Target, a 4-hydroxybenzoyl-CoA thioesterase from Planctomycetales: MPHFSTQRRVEFYETDMAGIVHFSNFFRYMEQAEHEFFRSLGLKISGKTAEGIEIGWPRVACQCDYRAPARYEEVITIDVTIIRQTTRSLTMSYVFSRDGKILASGEMTTVCCTMQEGALKAIEIPPSYLDRLPAVDFTGTSNNAP

Starting antibody Fv: VH: QVQLQQSDAELVKPGASVKISCKASGYDFTIFAMHWVKQKPEQGLEWIGYIKPLFGKTKYNEKFKGKATLTADKSSSTAYMQLNSLTSEDSAVYFCKMHVIGYWGQGTTLTVSS VL: DIVMTQSQKFMSTSLGNRVSVTCKASQNVGEFVAWFQQKPGQSPKTLIYSASTRFSGVPDRFTGSGSGTDFTLTINNVQSEDLAEYFCQQDFNTPYTFGGGTKLEIK

The two are predicted to dock like this:
Amino acid sequence: MPHFSTQRRVEFYETDMAGIVHFSNFFRYMEQAEHEFFRSLGLKISGKTAEGIEIGWPRVACQCDYRAPARYEEVITIDVTIIRQTTRSLTMSYVFSRDGKILASGEMTTVCCTMQEGALKAIEIPPSYLDRLPAVDFTGTSNNAP
Amino acid sequence: QVQLQQSDAELVKPGASVKISCKASGYDFTIFAMHWVKQKPEQGLEWIGYIKPLFGKTKYNEKFKGKATLTADKSSSTAYMQLNSLTSEDSAVYFCKMHVIGYWGQGTTLTVSS
Amino acid sequence: DIVMTQSQKFMSTSLGNRVSVTCKASQNVGEFVAWFQQKPGQSPKTLIYSASTRFSGVPDRFTGSGSGTDFTLTINNVQSEDLAEYFCQQDFNTPYTFGGGTKLEIK
Repeated sequence: MPHFSTQRRVEFYETDMAGIVHFSNFFRYMEQAEHEFFRSLGLKISGKTAEGIEIGWPRVACQCDYRAPARYEEVITIDVTIIRQTTRSLTMSYVFSRDGKILASGEMTTVCCTMQEGALKAIEIPPSYLDRLPAVDFTGTSNNAP
Repeated sequence: QVQLQQSDAELVKPGASVKISCKASGYDFTIFAMHWVKQKPEQGLEWIGYIKPLFGKTKYNEKFKGKATLTADKSSSTAYMQLNSLTSEDSAVYFCKMHVIGYWGQGTTLTVSS
Repeated sequence: DIVMTQSQKFMSTSLGNRVSVTCKASQNVGEFVAWFQQKPGQSPKTLIYSASTRFSGVPDRFTGSGSGTDFTLTINNVQSEDLAEYFCQQDFNTPYTFGGGTKLEIK
């Protein structure tokens, strides 16, 4: 069961002449779904520490595997799951489907960072985020209890 | 659609233990934290702690460590809070609450009476 | 522990008026503040989370504002059903502390 699920309608400007979503737009769909997921937890992708220092979640790796086309006017379901968490990062999977058929699957890794005095520094995920995030097996992909 | 159904009111003697239940429906119980809150009329609301049911991870308000024990049964989608060594100061209404921004249970009134 | 202070314990107003309930955090909590409504004999209901985002089904006459240490719940066009106690809560760091509450009375 995914940690979060959302839907979107494919818009004309996202498609090629055949009405098929250009592959690059799936990365934008993943970004939008990530923002919606954080919002559902009462979190923002950008924010500030208690000291007023800006927090961000820059992306450091992404991939997407394509299995079937998504077409103009179709409503696609995007299932988001945190599949890996470290002290400083999150890796999320994204499953794109329509009527139960998998269209694509993606993965994106983001790192919790501050920006202070022009420097971007990776930091440990703050308690305010950790307490709200779904439980994930810290050392692997399994959901087995310790 | 989210529903949190808590167990019935309890009348117990000092020194006893009680276990309050919170049965969840309408969402995946295993994924998100279940929070517990104490309310006394003149003392307001106090956060007790949470449990994330998937792995049983808990976090407690230090004030309630030793008093409250949080557990969860994934198969029945039910969270539990056990309160030990009850005194009159434990008489209150106790709420479960799904996720920090989520829905509240109806409350369970605990009365500790000699 | 982060202390959440609601300096006004009681407020009284008339139907149709605008009222503001304030909440002050003892340290910067960013936007991690929620507001709850509790009517007599009922469980609390979530009104606002993340300082300004309305919870599902909450009328738009309820608005939240603020960040850092100073937060406000504003009720526009007060209705008779708004007779309740209002609590803030910070959910930035544990323990997730609540304000003492503000009771709104309607004349």

The site centered on target residues Ser128 to Asp137, where a helix runs into a loop, flanked by Leu41 to Lys44, Ala50 and the N-terminus. The heavy chain followed the loop, and both chains surrounded the target's Asp131 and Arg132. Numbering is sequential along each chain. All structures and changes in binding described here were computed, and none was checked by experiment. Each variant was compared with the parent, the best design up to that point.

Heavy-chain Y50R + light-chain Y96S lowered predicted affinity. Both tyrosines had packed against and hydrogen-bonded to target Asp131. Arginine could in principle pair with that carboxylate, but the variant could not be placed reliably on the target, and the starting design remained the parent.

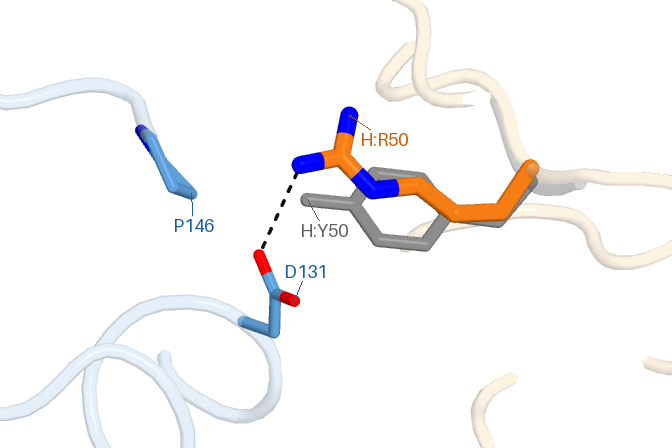
Heavy-chain Y50R near target Asp131 and Pro146, with the old side chain gray, the new one orange and the target's residues blue. Here and below, any dashes link polar atoms that lie close in one sampled model; some don't hold up in repeat predictions, and the text doesn't count them.

Heavy-chain A33H + light-chain F92T came out behind in the prediction. Ala33 had only grazed target Asp131, while Phe92 had rested on target Ala50 and Ser128. Crowding from histidine or loss of the aromatic surface may have been responsible, though the binding geometry was too uncertain to tell.

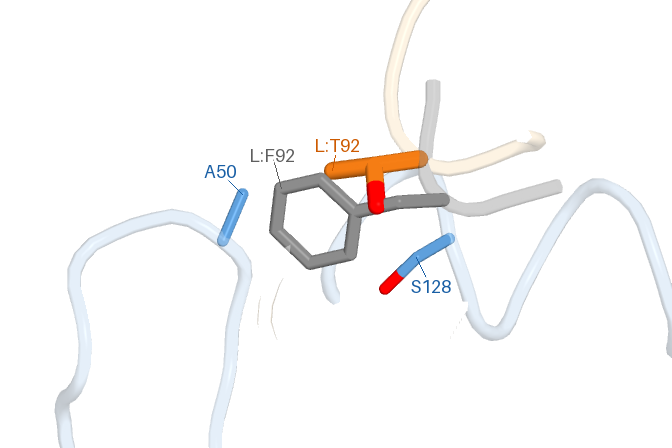
Light-chain F92T beside target Ala50 and Ser128.

With heavy-chain F32V + light-chain Y49G + S50H, a weaker binder was expected. Phe32 had covered target Pro134, Tyr49 had lain against target Gly42, and Ser50 had hydrogen-bonded to that glycine's backbone. Two rings and a small polar group went together, and no dependable model emerged to separate their effects.

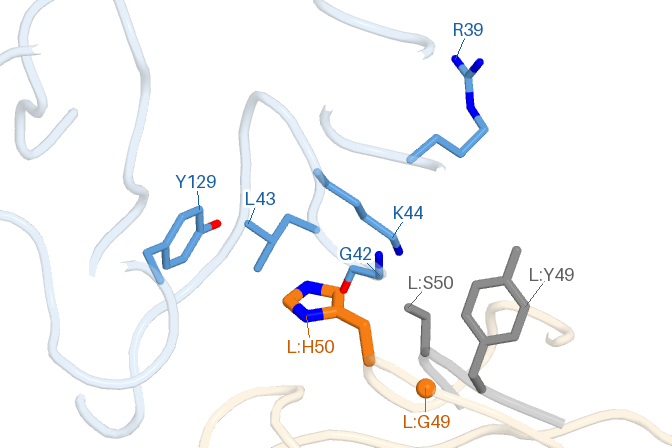
Light-chain S50H and Y49G near target Gly42, Leu43 and Lys44.

Heavy-chain L54I gave lower predicted affinity. Leu54, in CDR-H2, had packed on target Ala135. Isoleucine is the same size but branches closer to the backbone, which may have suited this loop poorly; its contacts could not be established.

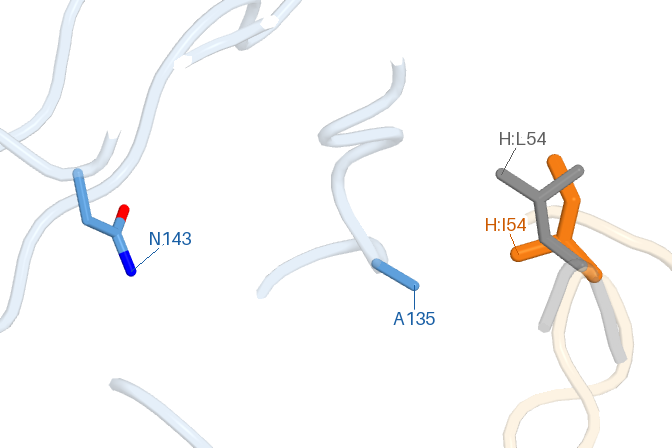
Heavy-chain L54I near target Ala135 and Asn143.

Heavy-chain V100T left predicted affinity about the same. In CDR-H3, valine had packed against target Arg132, whereas the similarly shaped threonine hydrogen-bonded to it. The polar contact apparently just made up for the nonpolar one, and valine was kept.

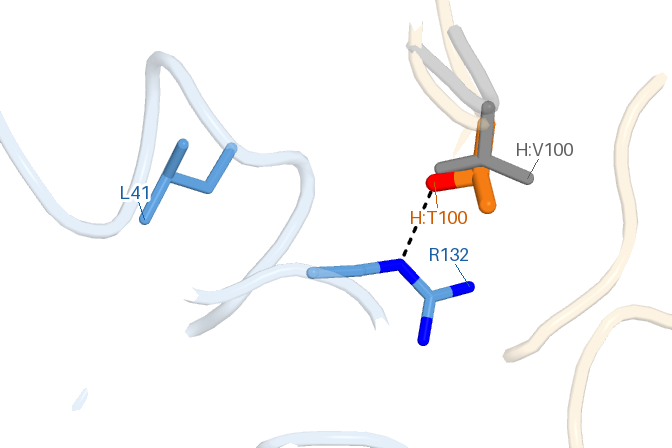
Heavy-chain V100T beside target Leu41 and Arg132.

Heavy-chain I31V came out ahead in the prediction. In CDR-H1, isoleucine had packed on target His3 and Pro134. Valine gave up His3, packed on Pro134 and Ala135, and preserved the backbone-to-backbone hydrogen bond with Ala135. The shorter side chain may have settled more easily against the target loop. This variant became the parent.

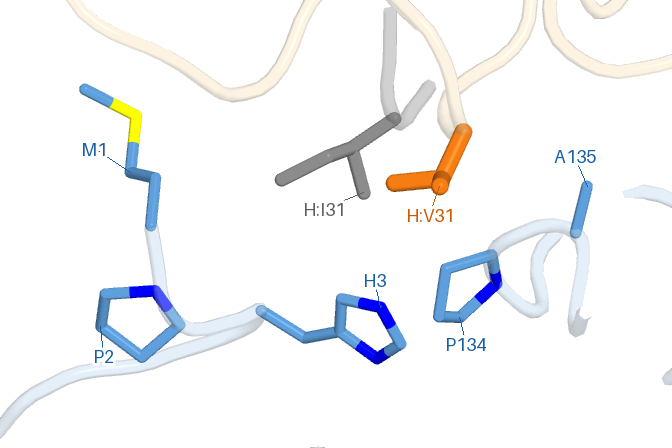
Heavy-chain I31V among target His3, Pro134 and Ala135.

Predicted affinity fell with heavy-chain V31I + F55N + K57R. The restored isoleucine returned to target His3, and its contacts with Ala135 disappeared. Phe55 had lain across target Val136 and Asp137, but the smaller, polar asparagine merely brushed Ala135. Neither lysine nor arginine at position 57 engaged the target steadily. A looser hold on the loop was a plausible cause.

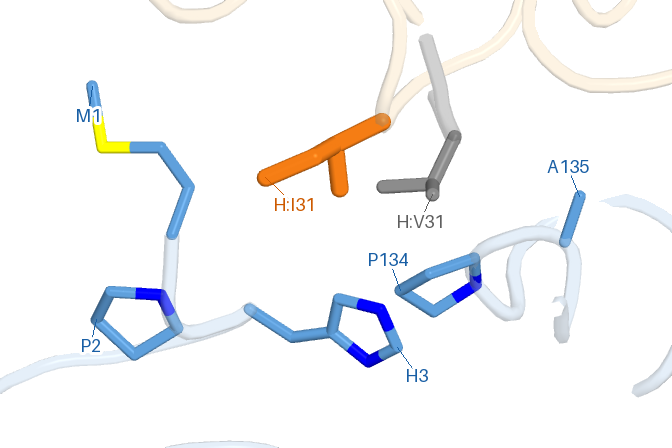
Heavy-chain V31I among target His3, Pro134 and Ala135.

Light-chain Y96D came out level with the parent in the prediction. Tyrosine's packing and hydrogen bond with target Asp131 were lost, and aspartate made no lasting contact. Heavy-chain Lys52 gained a hydrogen bond to the Asp131 backbone, possibly compensating. The mutation was not carried forward.

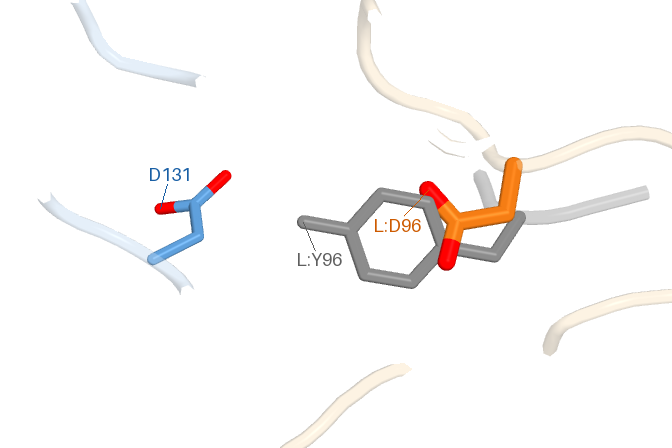
Light-chain Y96D near target Asp131.

For heavy-chain Y50H, the expected binding strength was essentially unchanged. The shorter histidine scarcely reached target Asp131, while heavy-chain Lys59 added packing against it. Either tyrosine at this aspartate thus seemed replaceable on its own, perhaps because nearby lysines shared the work. Tyr50 stayed.

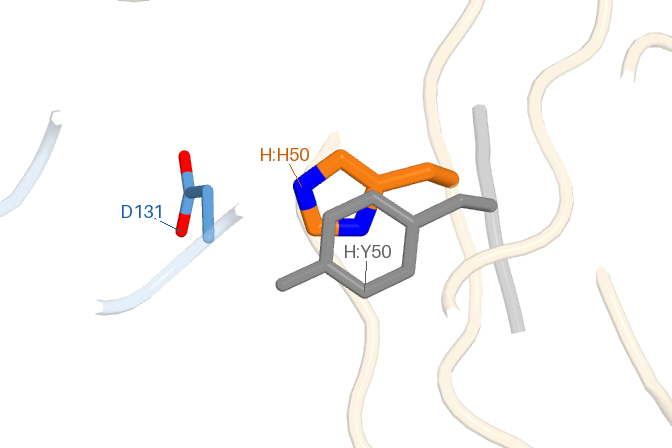
Heavy-chain Y50H near target Asp131.

Heavy-chain D28E + V31L + K59G was expected to be a weaker binder. Glutamate lost Asp28's contact with target Met1. Leucine kept the backbone bond to target Ala135 but shifted its packing from that residue to His3. Glycine removed Lys59's salt bridge with target Asp131. Heavy-chain Tyr50 also let go of Asp131, and heavy-chain Lys52 lost its bond to target Leu133. This erosion of the polar network probably outweighed new packing between light-chain Ser50 and target Gly42.

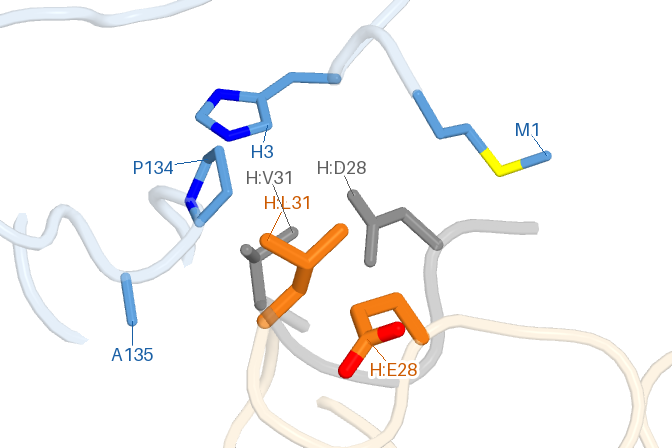
Heavy-chain V31L and D28E near target Met1, His3, Pro134 and Ala135.

Heavy-chain K57R + light-chain G30T gave much higher predicted affinity. Neither original residue had made a steady contact. Arg57 now grazed target Pro146, and Thr30, in CDR-L1, lightly touched target Lys48, Thr49 and Ala50. Such faint contacts did not explain so large a gain, and neither mutation was tested alone. Both entered the new parent.

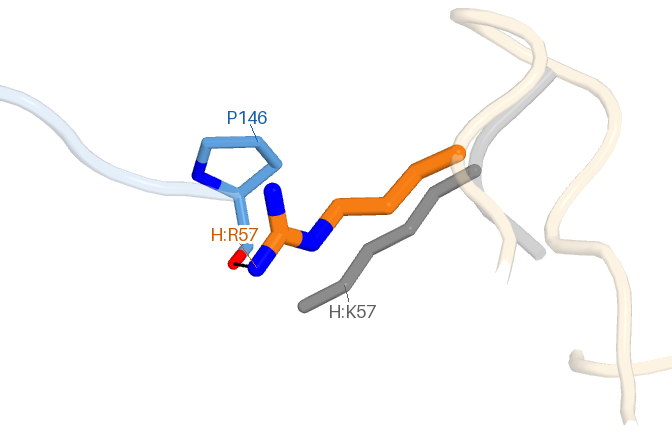
Heavy-chain K57R near target Pro146.

Heavy-chain D28N + L54D + I101T raised predicted affinity. Asp28 had by then only skimmed target Met1, whereas asparagine, whose amide can donate hydrogen bonds, bonded to the backbone of target Pro2. Asp54 retained little of leucine's packing on target Ala135, and Thr101 traded isoleucine's packing on target Leu41 for a faint touch on Gly42.

The antibody also shifted on the target. Heavy-chain Val31 and Phe32 left target Pro134, and Val31 lost its backbone bond to Ala135 while meeting His3. Heavy-chain Phe55 gained packing on target Ala135, and heavy-chain Arg57 hydrogen-bonded to the backbone of target Val136. The benefit may have come from this rearrangement as a whole, and all three mutations were carried forward.

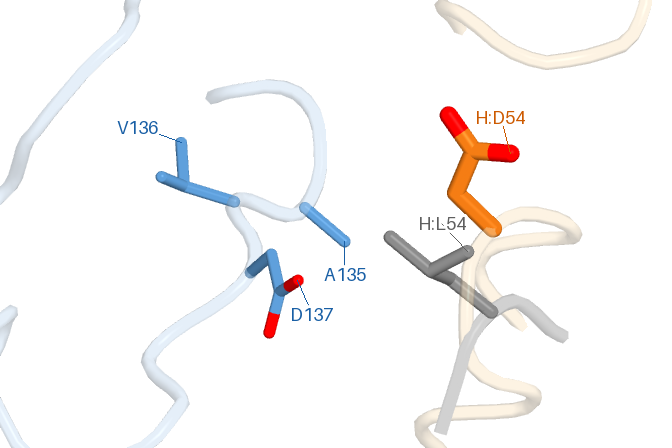
Heavy-chain L54D beside target Ala135, Val136 and Asp137.

Heavy-chain K52F came out far behind in the prediction. Lysine had hydrogen-bonded to the backbone of target Leu130 and Leu133. Phenylalanine packed along target Asp131 to Pro134 but could donate no such bonds. Heavy-chain Arg57 switched from the target's Val136 backbone to that of Leu130, and heavy-chain Asp54 bonded to target Ala135, without making up the loss. The exposed carbonyls at the helix end seemed to need lysine's charged amine more than a hydrophobic cover.

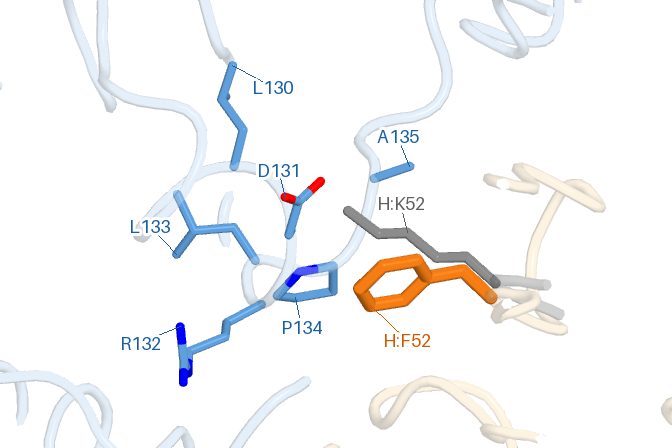
Heavy-chain K52F against target Leu130 to Ala135.

A much weaker binder was expected from light-chain F32Y + D91Y. Phe32 had packed on target Leu43, Ser128 and Arg132, and Asp91 had held Arg132 through a salt bridge and a backbone hydrogen bond. The variant had no trustworthy bound arrangement. Replacing the arginine's charge partner with a bulky ring was a likely cause, although the added hydroxyl at position 32 could also have interfered.

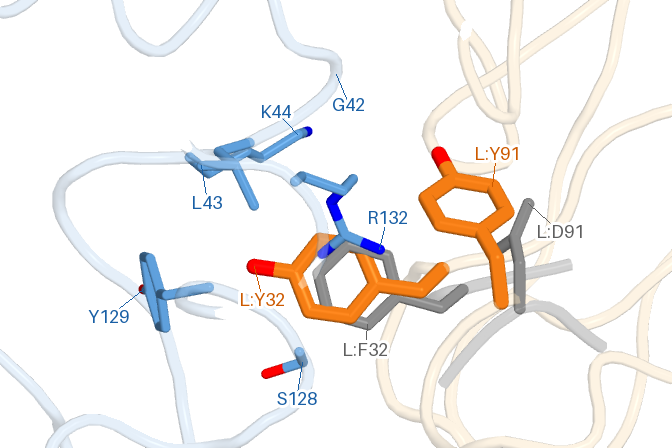
Light-chain F32Y and D91Y near target Leu43, Ser128 and Arg132.

Predicted affinity dropped sharply with heavy-chain H99K + light-chain F92Y. His99 had packed on target Leu41 and Arg132 and hydrogen-bonded to the Leu41 backbone, while Phe92 had contacted target Ala50 and Ser128. Lysine may have been repelled by Arg132, or tyrosine's hydroxyl may have lacked room, but the complex was too poorly defined to decide.

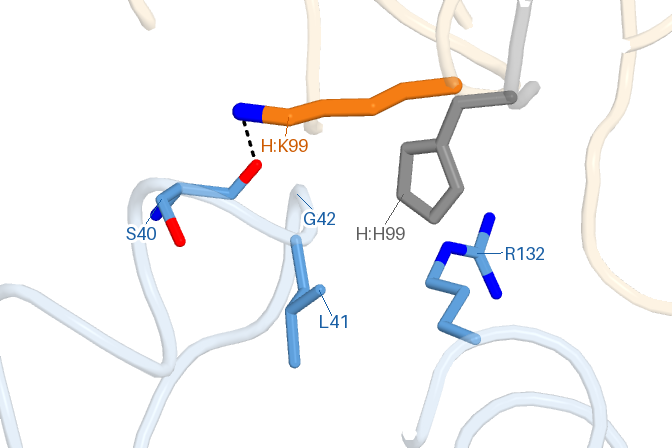
Heavy-chain H99K near target Leu41 and Arg132.

Heavy-chain H99D + V100E also gave much lower predicted affinity. Aspartate lost histidine's contacts with target Leu41 and Arg132. Glutamate packed on Arg132 as valine had, but formed no salt bridge. New contacts from light-chain Tyr49 and Ser50 to target Gly42 did not compensate. The lost ring and the cost of burying unpaired charges may both have contributed.

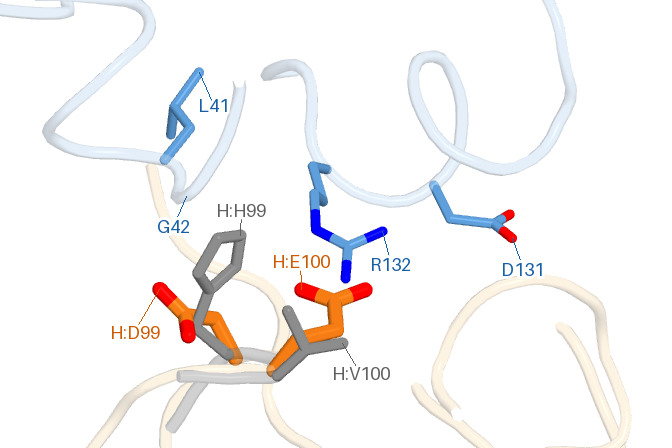
Heavy-chain H99D and V100E near target Leu41, Asp131 and Arg132.

The best design overall carried heavy-chain D28N + I31V + L54D + K57R + I101T and light-chain G30T. It had a confidently modelled interface and was expected to be a much stronger binder than the starting antibody.

Its sequence: VH: QVQLQQSDAELVKPGASVKISCKASGYNFTVFAMHWVKQKPEQGLEWIGYIKPDFGRTKYNEKFKGKATLTADKSSSTAYMQLNSLTSEDSAVYFCKMHVTGYWGQGTTLTVSS VL: DIVMTQSQKFMSTSLGNRVSVTCKASQNVTEFVAWFQQKPGQSPKTLIYSASTRFSGVPDRFTGSGSGTDFTLTINNVQSEDLAEYFCQQDFNTPYTFGGGTKLEIK

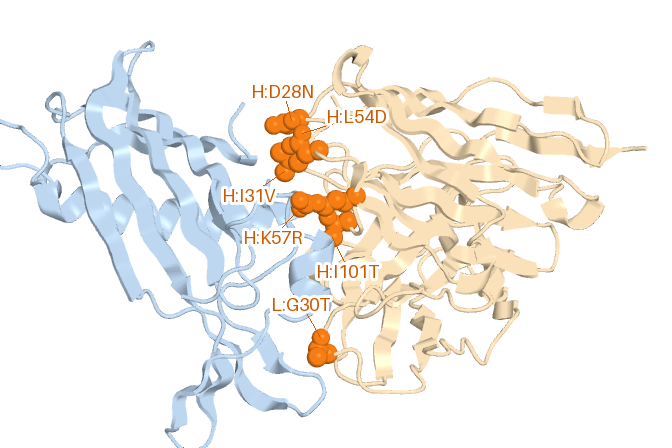
The whole final complex, with the target pale blue, the antibody pale orange and the side chains that differ from the start as orange spheres.

Against this target, the predictions favored a binder that paired the exposed charges and supplied hydrogen bonds to the backbone. The clearest case was heavy-chain Lys52, donating to target Leu130 and Leu133. Target Arg132 was best served by an acid at light-chain 91, with light-chain Phe32 and heavy-chain His99 packed around it. Target Asp131 paired with heavy-chain Lys59, while either neighboring tyrosine could be exchanged singly. Phenylalanines at heavy-chain 55 and light-chain 92 covered the target's Ala135 to Asp137 stretch and its Ala50 and Ser128 patch. The support for these residues around Arg132, for Lys59 and for the phenylalanines came from combined mutations and was less certain.

At the edges, the predictions favored a compact valine at heavy-chain 31 and, within their respective combinations, heavy-chain Arg57 with light-chain Thr30, and heavy-chain Asn28 with Asp54 and Thr101. They argued against an aromatic ring at heavy-chain 52, isoleucine at heavy-chain 54, and combinations that put a charge at heavy-chain 99 or removed the salt-bridge partners of target Asp131 and Arg132.